Replacements in a minibinder against a Bacteroidota Rieske protein

The target was a Rieske (2Fe-2S) protein from Bacteroidota, or possibly one domain of it.

Target sequence: MNRKKFIRSCGLACAGLIGTLPVMHSCTSSRLIPGTISGDELIIPLTAFETRNGNTVYQKKYIVVENERLKYPICIYRISEVEYSALWMRCTHQGTELQVFGERLQCPAHGSEFSRNGEVHEGPASEPLRTFQYRISGNNIHLSLKAI

Starting binder: DITIMLAFALAEAAEDRDKAAIEAYLPPFLHYLTQFIESVESESHRARLQELMRELIKNANENDYEGFGETLRKIFKLVRKLQQ

Structure prediction before any mutation:
């Protein structure tokens, strides 16, 4: 496990619990999804938002997508069945990688917070997060990685 | 840090409205949070964390997932501030 991937996984429930508690099996979050890059698009299956509890399938409110070619992960919030928000997890204050905590993206360096549409909720950051345009095609969401 | 890790697990569970996960992770979270509170030098910060902890338990008992998530966020921010 590389250090960057380990930090993200541990930020989602993994650090320091090797062999001791039931929570250890949750070290690999179901929300951390490898995305596929094809041309200028990042492609994620919509089933990445599904989670099972017995015979019932529930929809996650967000996923975190990573790929080796991306310096920062992308958080994709599922706002509704037809509306998504895809956010570059780079704090606009000093470029620290953000952490997802519910409907907020939080910067561990100086406490900036961003809403699920990327707007600044709490400083010191003063600029919104980079967002990604997307399209739904078949059973996939396609994020445009073109510079905006 | 076990307290922080359990906070992330609970935040995820609250967003998913996963009562079973909350019931599994809340008791150990409260245990480690109580230990953390005992280590905090500021009496006012200890009192605030104890108040938030009571509110979190109330949110769980009432199945108030939105309230639970918001209360947990307040706890998380204060714990992180005090760990610096």
């Amino acid at each position: 496990m590389n250090r960057k991937k380990f930090i993200r996984s541990c930020g989602l429930a993994c650090a320091g619990l090797i062999g001791t508690l039931p929570v250890m099996h949750s070290c690999t979050s179901s929300r951390l999804i490898p995305g596929t890059i094809s041309g200028d698009e990042l492609i994620i299956p919509l089933t990445a938002f599904e989670t099972r509890n017995g015979n019932t399938v529930y929809q996650k409110k967000y996923i975190v997508v990573e790929n080796e070619r991306l310096k920062y992960p992308i958080c994709i919030y599922r706002i509704s069945e037809v509306e998504y928000s895809a956010l570059w997890m780079r704090c606009t204050h000093q470029g620290t990688e953000l952490q997802v905590f519910g409907e907020r993206l939080q910067c561990p360096a100086h406490g900036s917070e961003f809403s699920r549409n990327g707007e600044v909720h709490e400083g010191p950051a003063s600029e919104p997060l980079r967002t990604f345009q997307y399209r739904i095609s078949g059973n996939n969401i396609h994020l445009s990685l073109k510079a905006i | 840090d076990i307290t922080i890790m359990l906070a992330f697990a609970l935040a995820e569970a609250a967003e998913d409205r996963d009562k079973a996960a909350i019931e599994a992770y809340l008791p150990p979270f409260l245990h480690y949070l109580t230990q953390f509170i005992e280590s905090v030098e500021s009496e006012s910060h200890r009192a605030r964390l104890q108040e938030l902890m009571r509110e979190l338990i109330k949110n769980a008992n009432e199945n108030d997932y939105e309230g639970f998530g918001e209360t947990l966020r307040k706890i998380f921010k204060l714990v992180r501030k005090l760990q610096q």

However plausible they seem, the structures and binding effects described here were computed, not measured.

The first variant was E15→T + K77→E. Binder E15 lay against target G102, near E103, while binder K77 formed salt bridges with target E113 and E122. The pair was expected to weaken binding. No reliable pose emerged, though a glutamate facing two others would plausibly be repelled. The starting design remained the baseline.

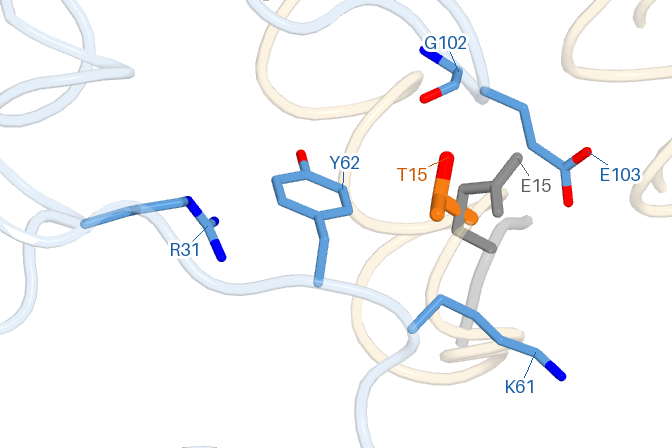
E15→T is shown near target K61, Y62, G102 and E103, with the old side chain gray, the new one orange and target residues blue. Dashes in these pictures mark polar contacts in a single prediction; some don't hold up in repeat predictions, and the text doesn't count them.

D1→E lengthened the binder's first residue, which had no steady target contact. Predicted binding went down. The variant could not be placed with confidence, and the contacts offered no explanation.

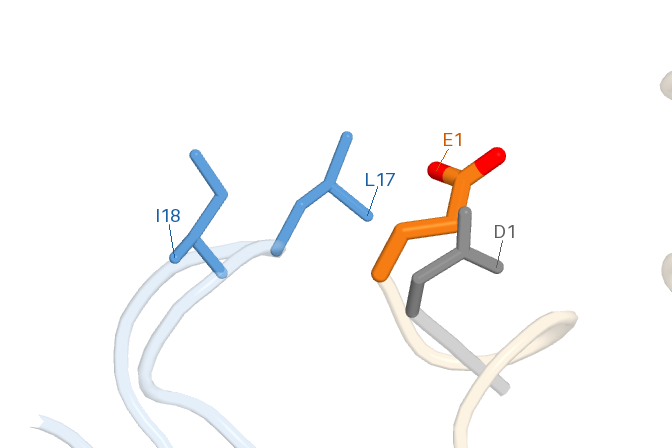
D1→E is shown near target L17 and I18.

E15→A + R73→Y replaced the glutamate near target E103 and an arginine that touched target F101, paired with E113 and lay near R104. In the model this was highly beneficial, and it became the baseline. The binder shifted, setting A15 against target Y62 and Y73 against target F101, R104 and E113, with a hydrogen bond to E113. Binder E70 gained a salt bridge to target R104, and binder R80 a hydrogen bond to target Q106. Removing two like-charge pairings probably helped, but neither replacement could be credited alone.

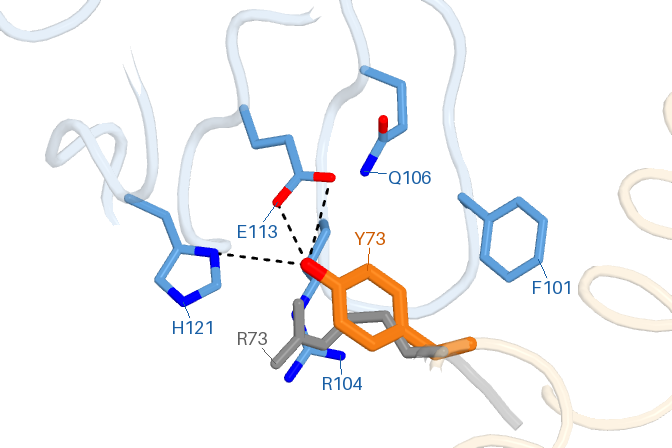
R73→Y is shown with target F101, R104 and E113.

D16→L removed a first-helix aspartate that formed a salt bridge with target R31. The predicted hold was firmer, making this the new baseline. L16 rested on target K60 in an adjusted pose, and binder R80 lost its hydrogen bond. Contact with the lysine's hydrocarbon stem may have outweighed a salt bridge that competed with water.

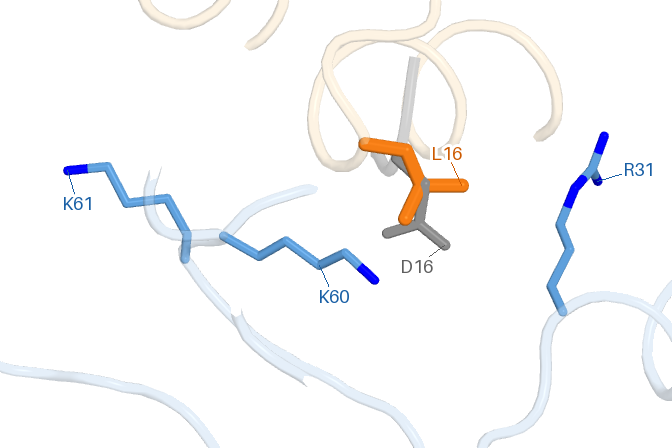
D16→L is shown with target R31, K60 and K61.

L72→I + Y73→R altered two fourth-helix residues touching target F101, the tyrosine also meeting R104 and E113. Modelled binding dropped sharply, and no dependable pose remained. Arginine may have restored the repulsion with target R104, although isoleucine's different branching could also have mattered.

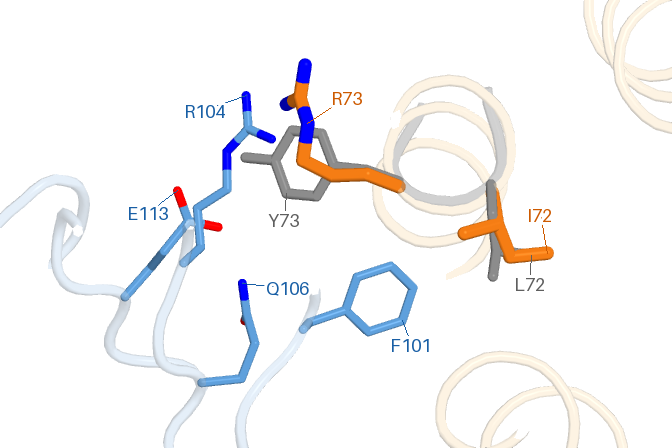
L72→I + Y73→R is overlaid on the earlier pose, beside target F101, R104 and E113.

In A15→D + Q35→E, the alanine had touched target Y62, while the second-helix glutamine had no steady partner. The variant was expected to improve binding and became the baseline. The pose shifted, and D15 both touched and hydrogen-bonded to target Y62. Since binder E35 made no lasting contact, that bond was the likelier cause, though it was not tested separately.

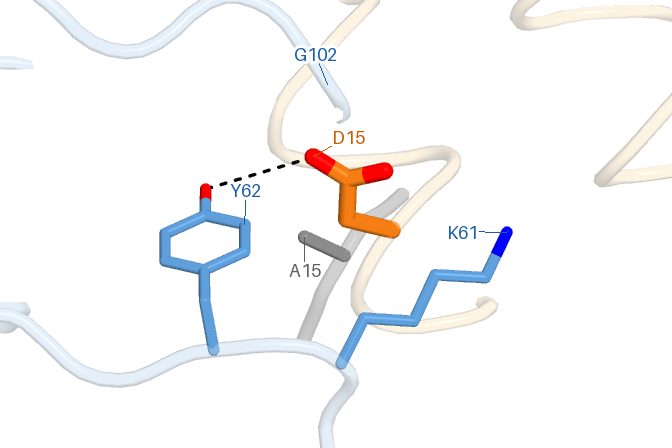
A15→D is shown with target K61, Y62 and G102.

K77→F + R80→K replaced the lysine paired with target E113 and E122 and an arginine that grazed target C107 and G111. Computed binding went down. F77 lay against target E122, and K80 hydrogen-bonded to target Q106 and the G111 backbone. These contacts apparently did not repay the lost salt bridges.

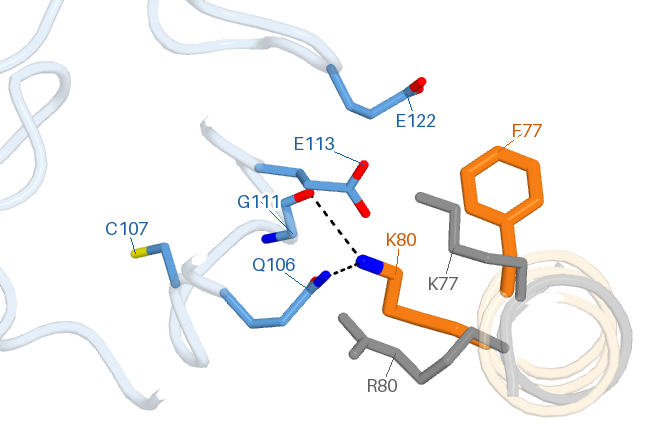
K77→F + R80→K is shown with target Q106, G111, E113 and E122.

E12→W + K77→N changed the binder's salt-bridge partners for target R31 and for target E113 and E122, respectively. It was very harmful to predicted binding. W12 still touched target R31, but N77 had no stable contact, and binder F8 and Y73 lost target V100 and E113, respectively. Giving up charge pairing on both helices probably explained the decline.

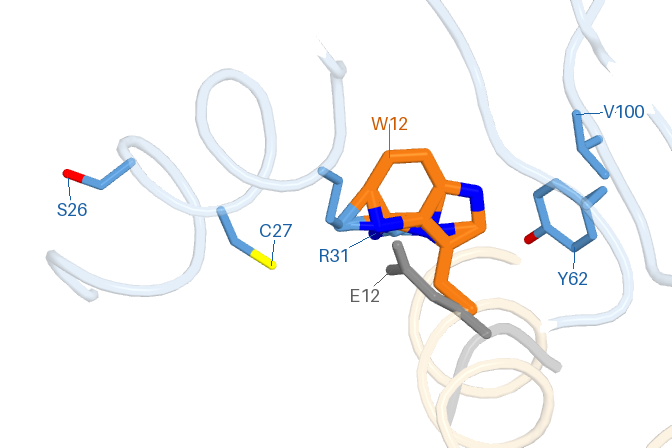
E12→W is shown with target S26, R31 and Y62.

A11→E put a longer, charged side chain where alanine met target F101. Against the baseline, the modelled hold was looser. E11 kept that contact, formed a salt bridge with target R31, and hydrogen-bonded to Y62 and the G102 backbone. However, the binder moved: its E12 lost the salt bridge to R31, and its F8 left target V100 and Q106. The new contacts seemingly displaced more valuable ones.

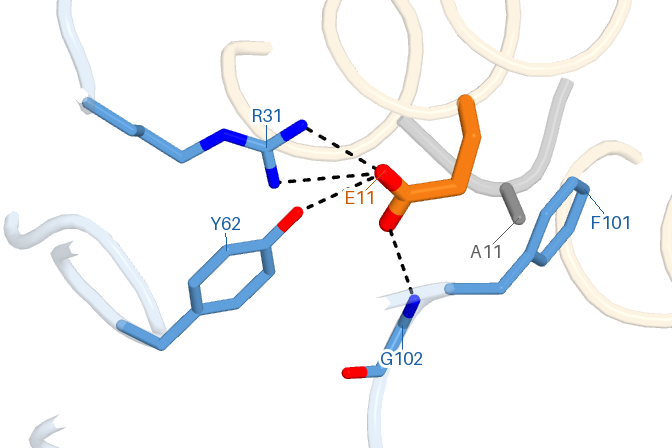
A11→E is shown with target R31, Y62, F101 and G102.

L6→A + F8→R replaced a leucine on target V23 and a ring lying against target Q99, V100, F101 and Q106. Binding fell steeply in the model. A6 lost contact, and R8 reached only target Q99 and F101. Binder Y73 and R80 gained hydrogen bonds in the shifted pose, but these apparently could not offset the lost hydrophobic packing.

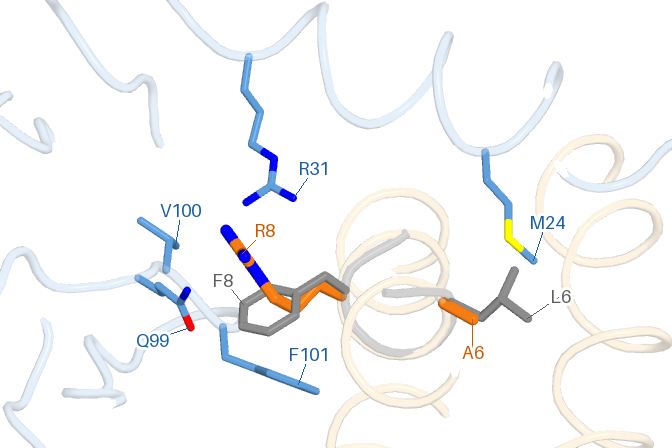
L6→A + F8→R is shown near target M24, Q99 and F101, with the old binder overlaid on the new pose.

A11→L + L16→D changed the alanine on target F101 and the leucine that by now touched target R31 and K60. It was expected to weaken binding greatly. L11 met target F101 and G102, and D16 paired with target R31, but binder F8 again left target V100 and Q106. Besides undoing an earlier gain at position 16, the variant probably crowded position 11.

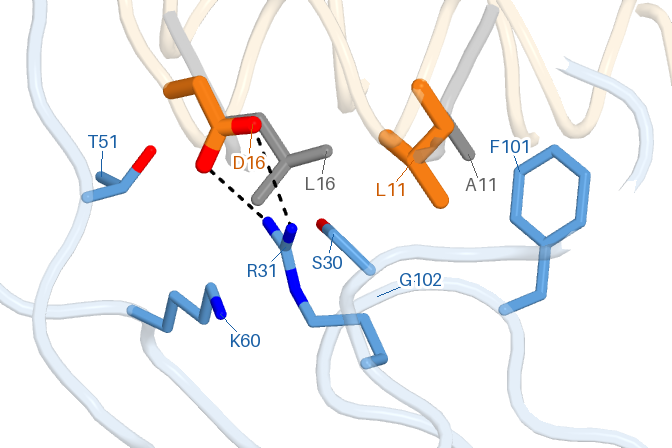
A11→L + L16→D is shown with target R31, K60, F101 and G102.

A7→E + L16→V replaced another alanine on target F101 and the same leucine. Predicted binding went far down, leaving no trustworthy pose. A charge beside the target's ring or valine's shorter reach could have been responsible.

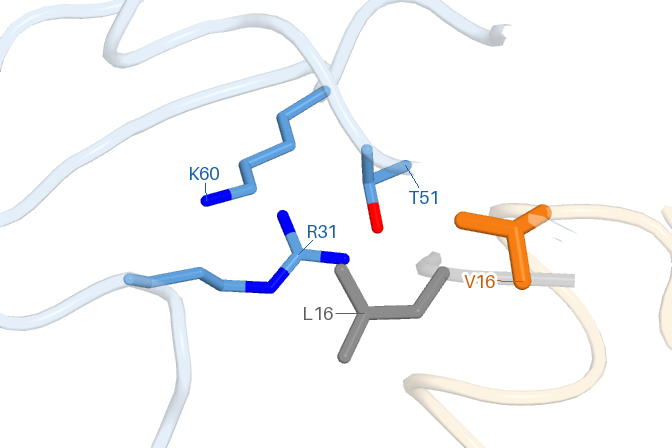
L16→V is shown with target R31, T51 and K60.

R17→A shortened a binder loop residue that leaned on target Y58. This was harmful to computed binding. A17 only brushed target N53, suggesting that arginine's long reach to the aromatic ring had been useful.

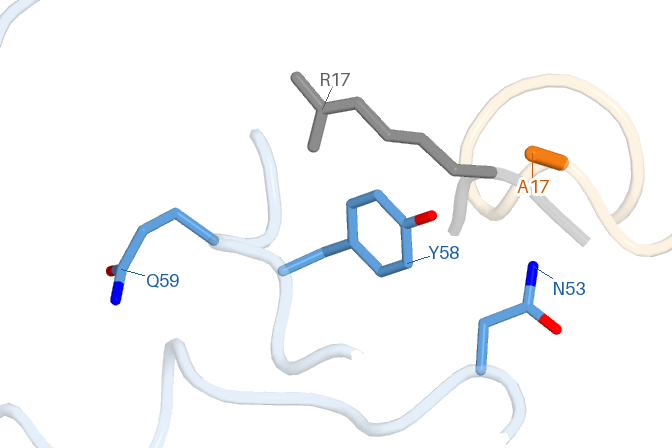
R17→A is shown with target N53, Y58 and Q59.

L6→P + A9→L involved two neighbours of target V23, the leucine resting on it and the alanine just reaching it. The predicted hold was much looser than the baseline's. L9 took up contact with V23 as P6 lost it. Proline, lacking a backbone amide hydrogen, may also have distorted the first helix.

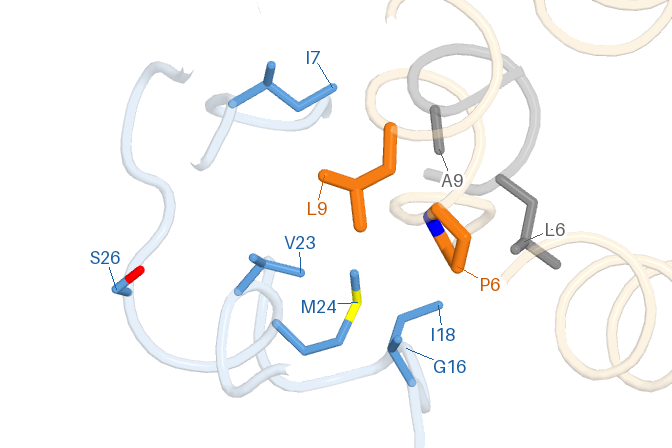
L6→P + A9→L is shown with target V23, M24 and S26.

F8→Y + E70→L added a hydroxyl to the ring on target Q99, V100, F101 and Q106, and removed the glutamate paired with target R104. Modelled binding dropped sharply. Y8 lost target V100, L70 found no partner, and binder A7 and Y73 slipped from target F101 and E113, respectively. The hydroxyl, the missing salt bridge or both could have been responsible.

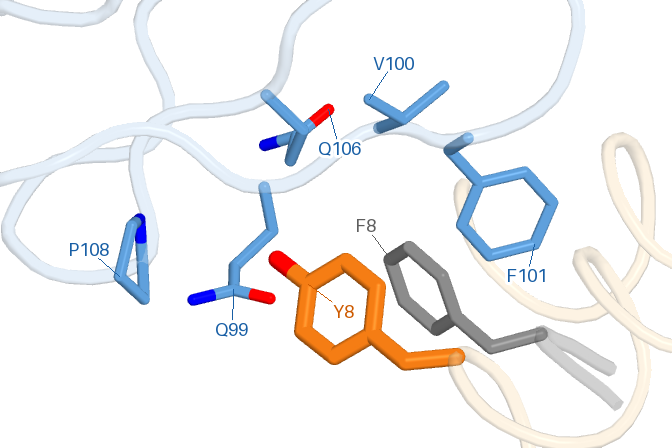
F8→Y is shown with target Q99, V100, F101 and Q106.

F8→N exchanged that same ring, on its own, for a small polar group. It was expected to weaken binding severely. N8 merely grazed target V100 and F101, and binder A7 lost F101. This isolated replacement pointed to a need for a broad nonpolar surface here.

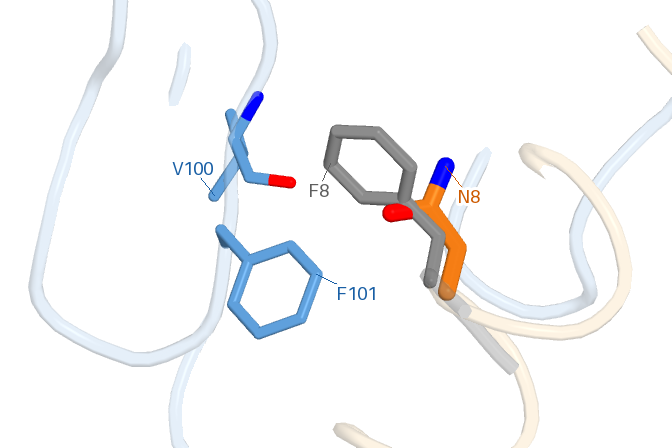
F8→N is shown near target V100 and F101, with the old binder overlaid on the new pose.

D15→T replaced the aspartate hydrogen-bonded to target Y62. Predicted binding went down. T15 touched target Y62 and G102 without forming that bond, supporting the inference that the carboxylate's hydrogen bond mattered.

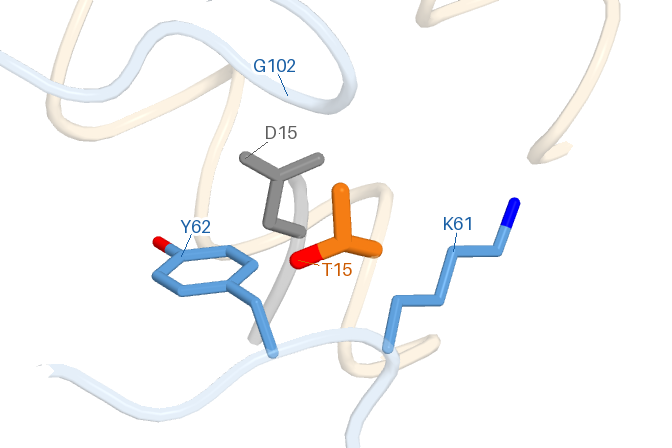
D15→T is shown with target K61, Y62 and G102.

F8→L + R17→Q changed the ring on the target's strands around F101 and the arginine on target Y58. The model found this very harmful. L8 retained only target Q99 and F101, and Q17 scarcely reached target N53. Binder A7 also left F101, and binder E12 lost its salt bridge. Leucine probably could not match a flat ring, though losing the Y58 contact likely contributed.

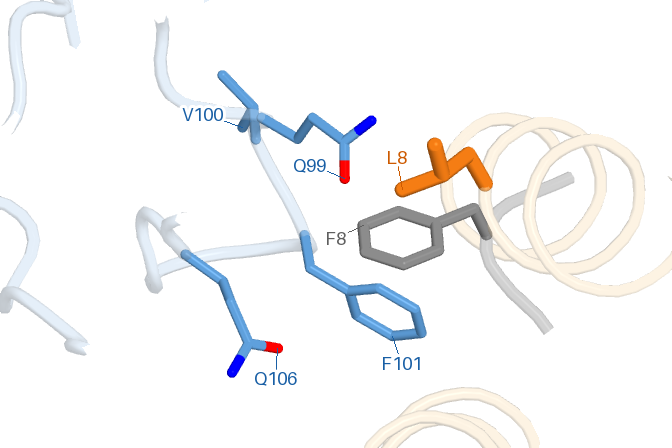
F8→L is shown with target Q99, V100, F101 and Q106.

The best design overall carried E15→D + D16→L + Q35→E + R73→Y. It was predicted to bind far better than the starting design, with a confidently modelled interface.

Final binder: DITIMLAFALAEAADLRDKAAIEAYLPPFLHYLTEFIESVESESHRARLQELMRELIKNANENDYEGFGETLYKIFKLVRKLQQ

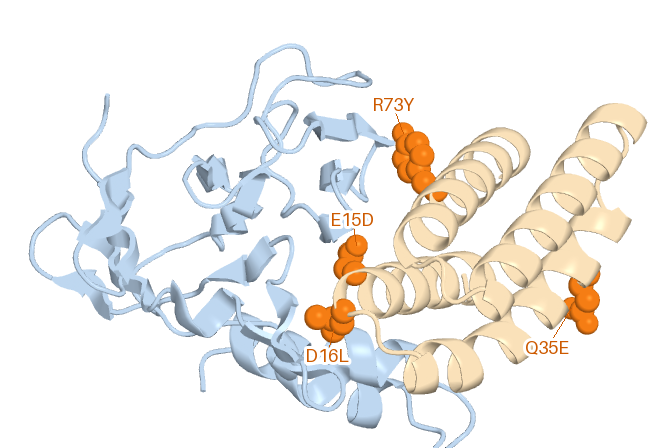
The final complex is shown with the target pale blue, the binder pale orange and side chains differing from the start as orange spheres.

Overall, the predictions favored surrounding target F101 with nonpolar side chains from the binder's first and fourth helices: phenylalanine at 8, small alanines at 7 and 11, and L72, Y73 and F76. Around this core they favored complementary charges, with binder E12 facing target R31, E70 facing R104, and K77 facing E113 and E122. They also favored aspartate at 15 to hydrogen-bond with target Y62, leucine at 16 against target R31 and K60, arginine at 17 on target Y58, and leucine at 6 on target V23.

The predictions argued against replacing binder F8, enlarging A11 or shortening R17. Less directly, through paired replacements, they discouraged proline in the first helix and like charges facing target R104, E113 or E122. Extra polar contacts appeared to be a poor trade whenever they cost binder F8 its fit against the target's strands.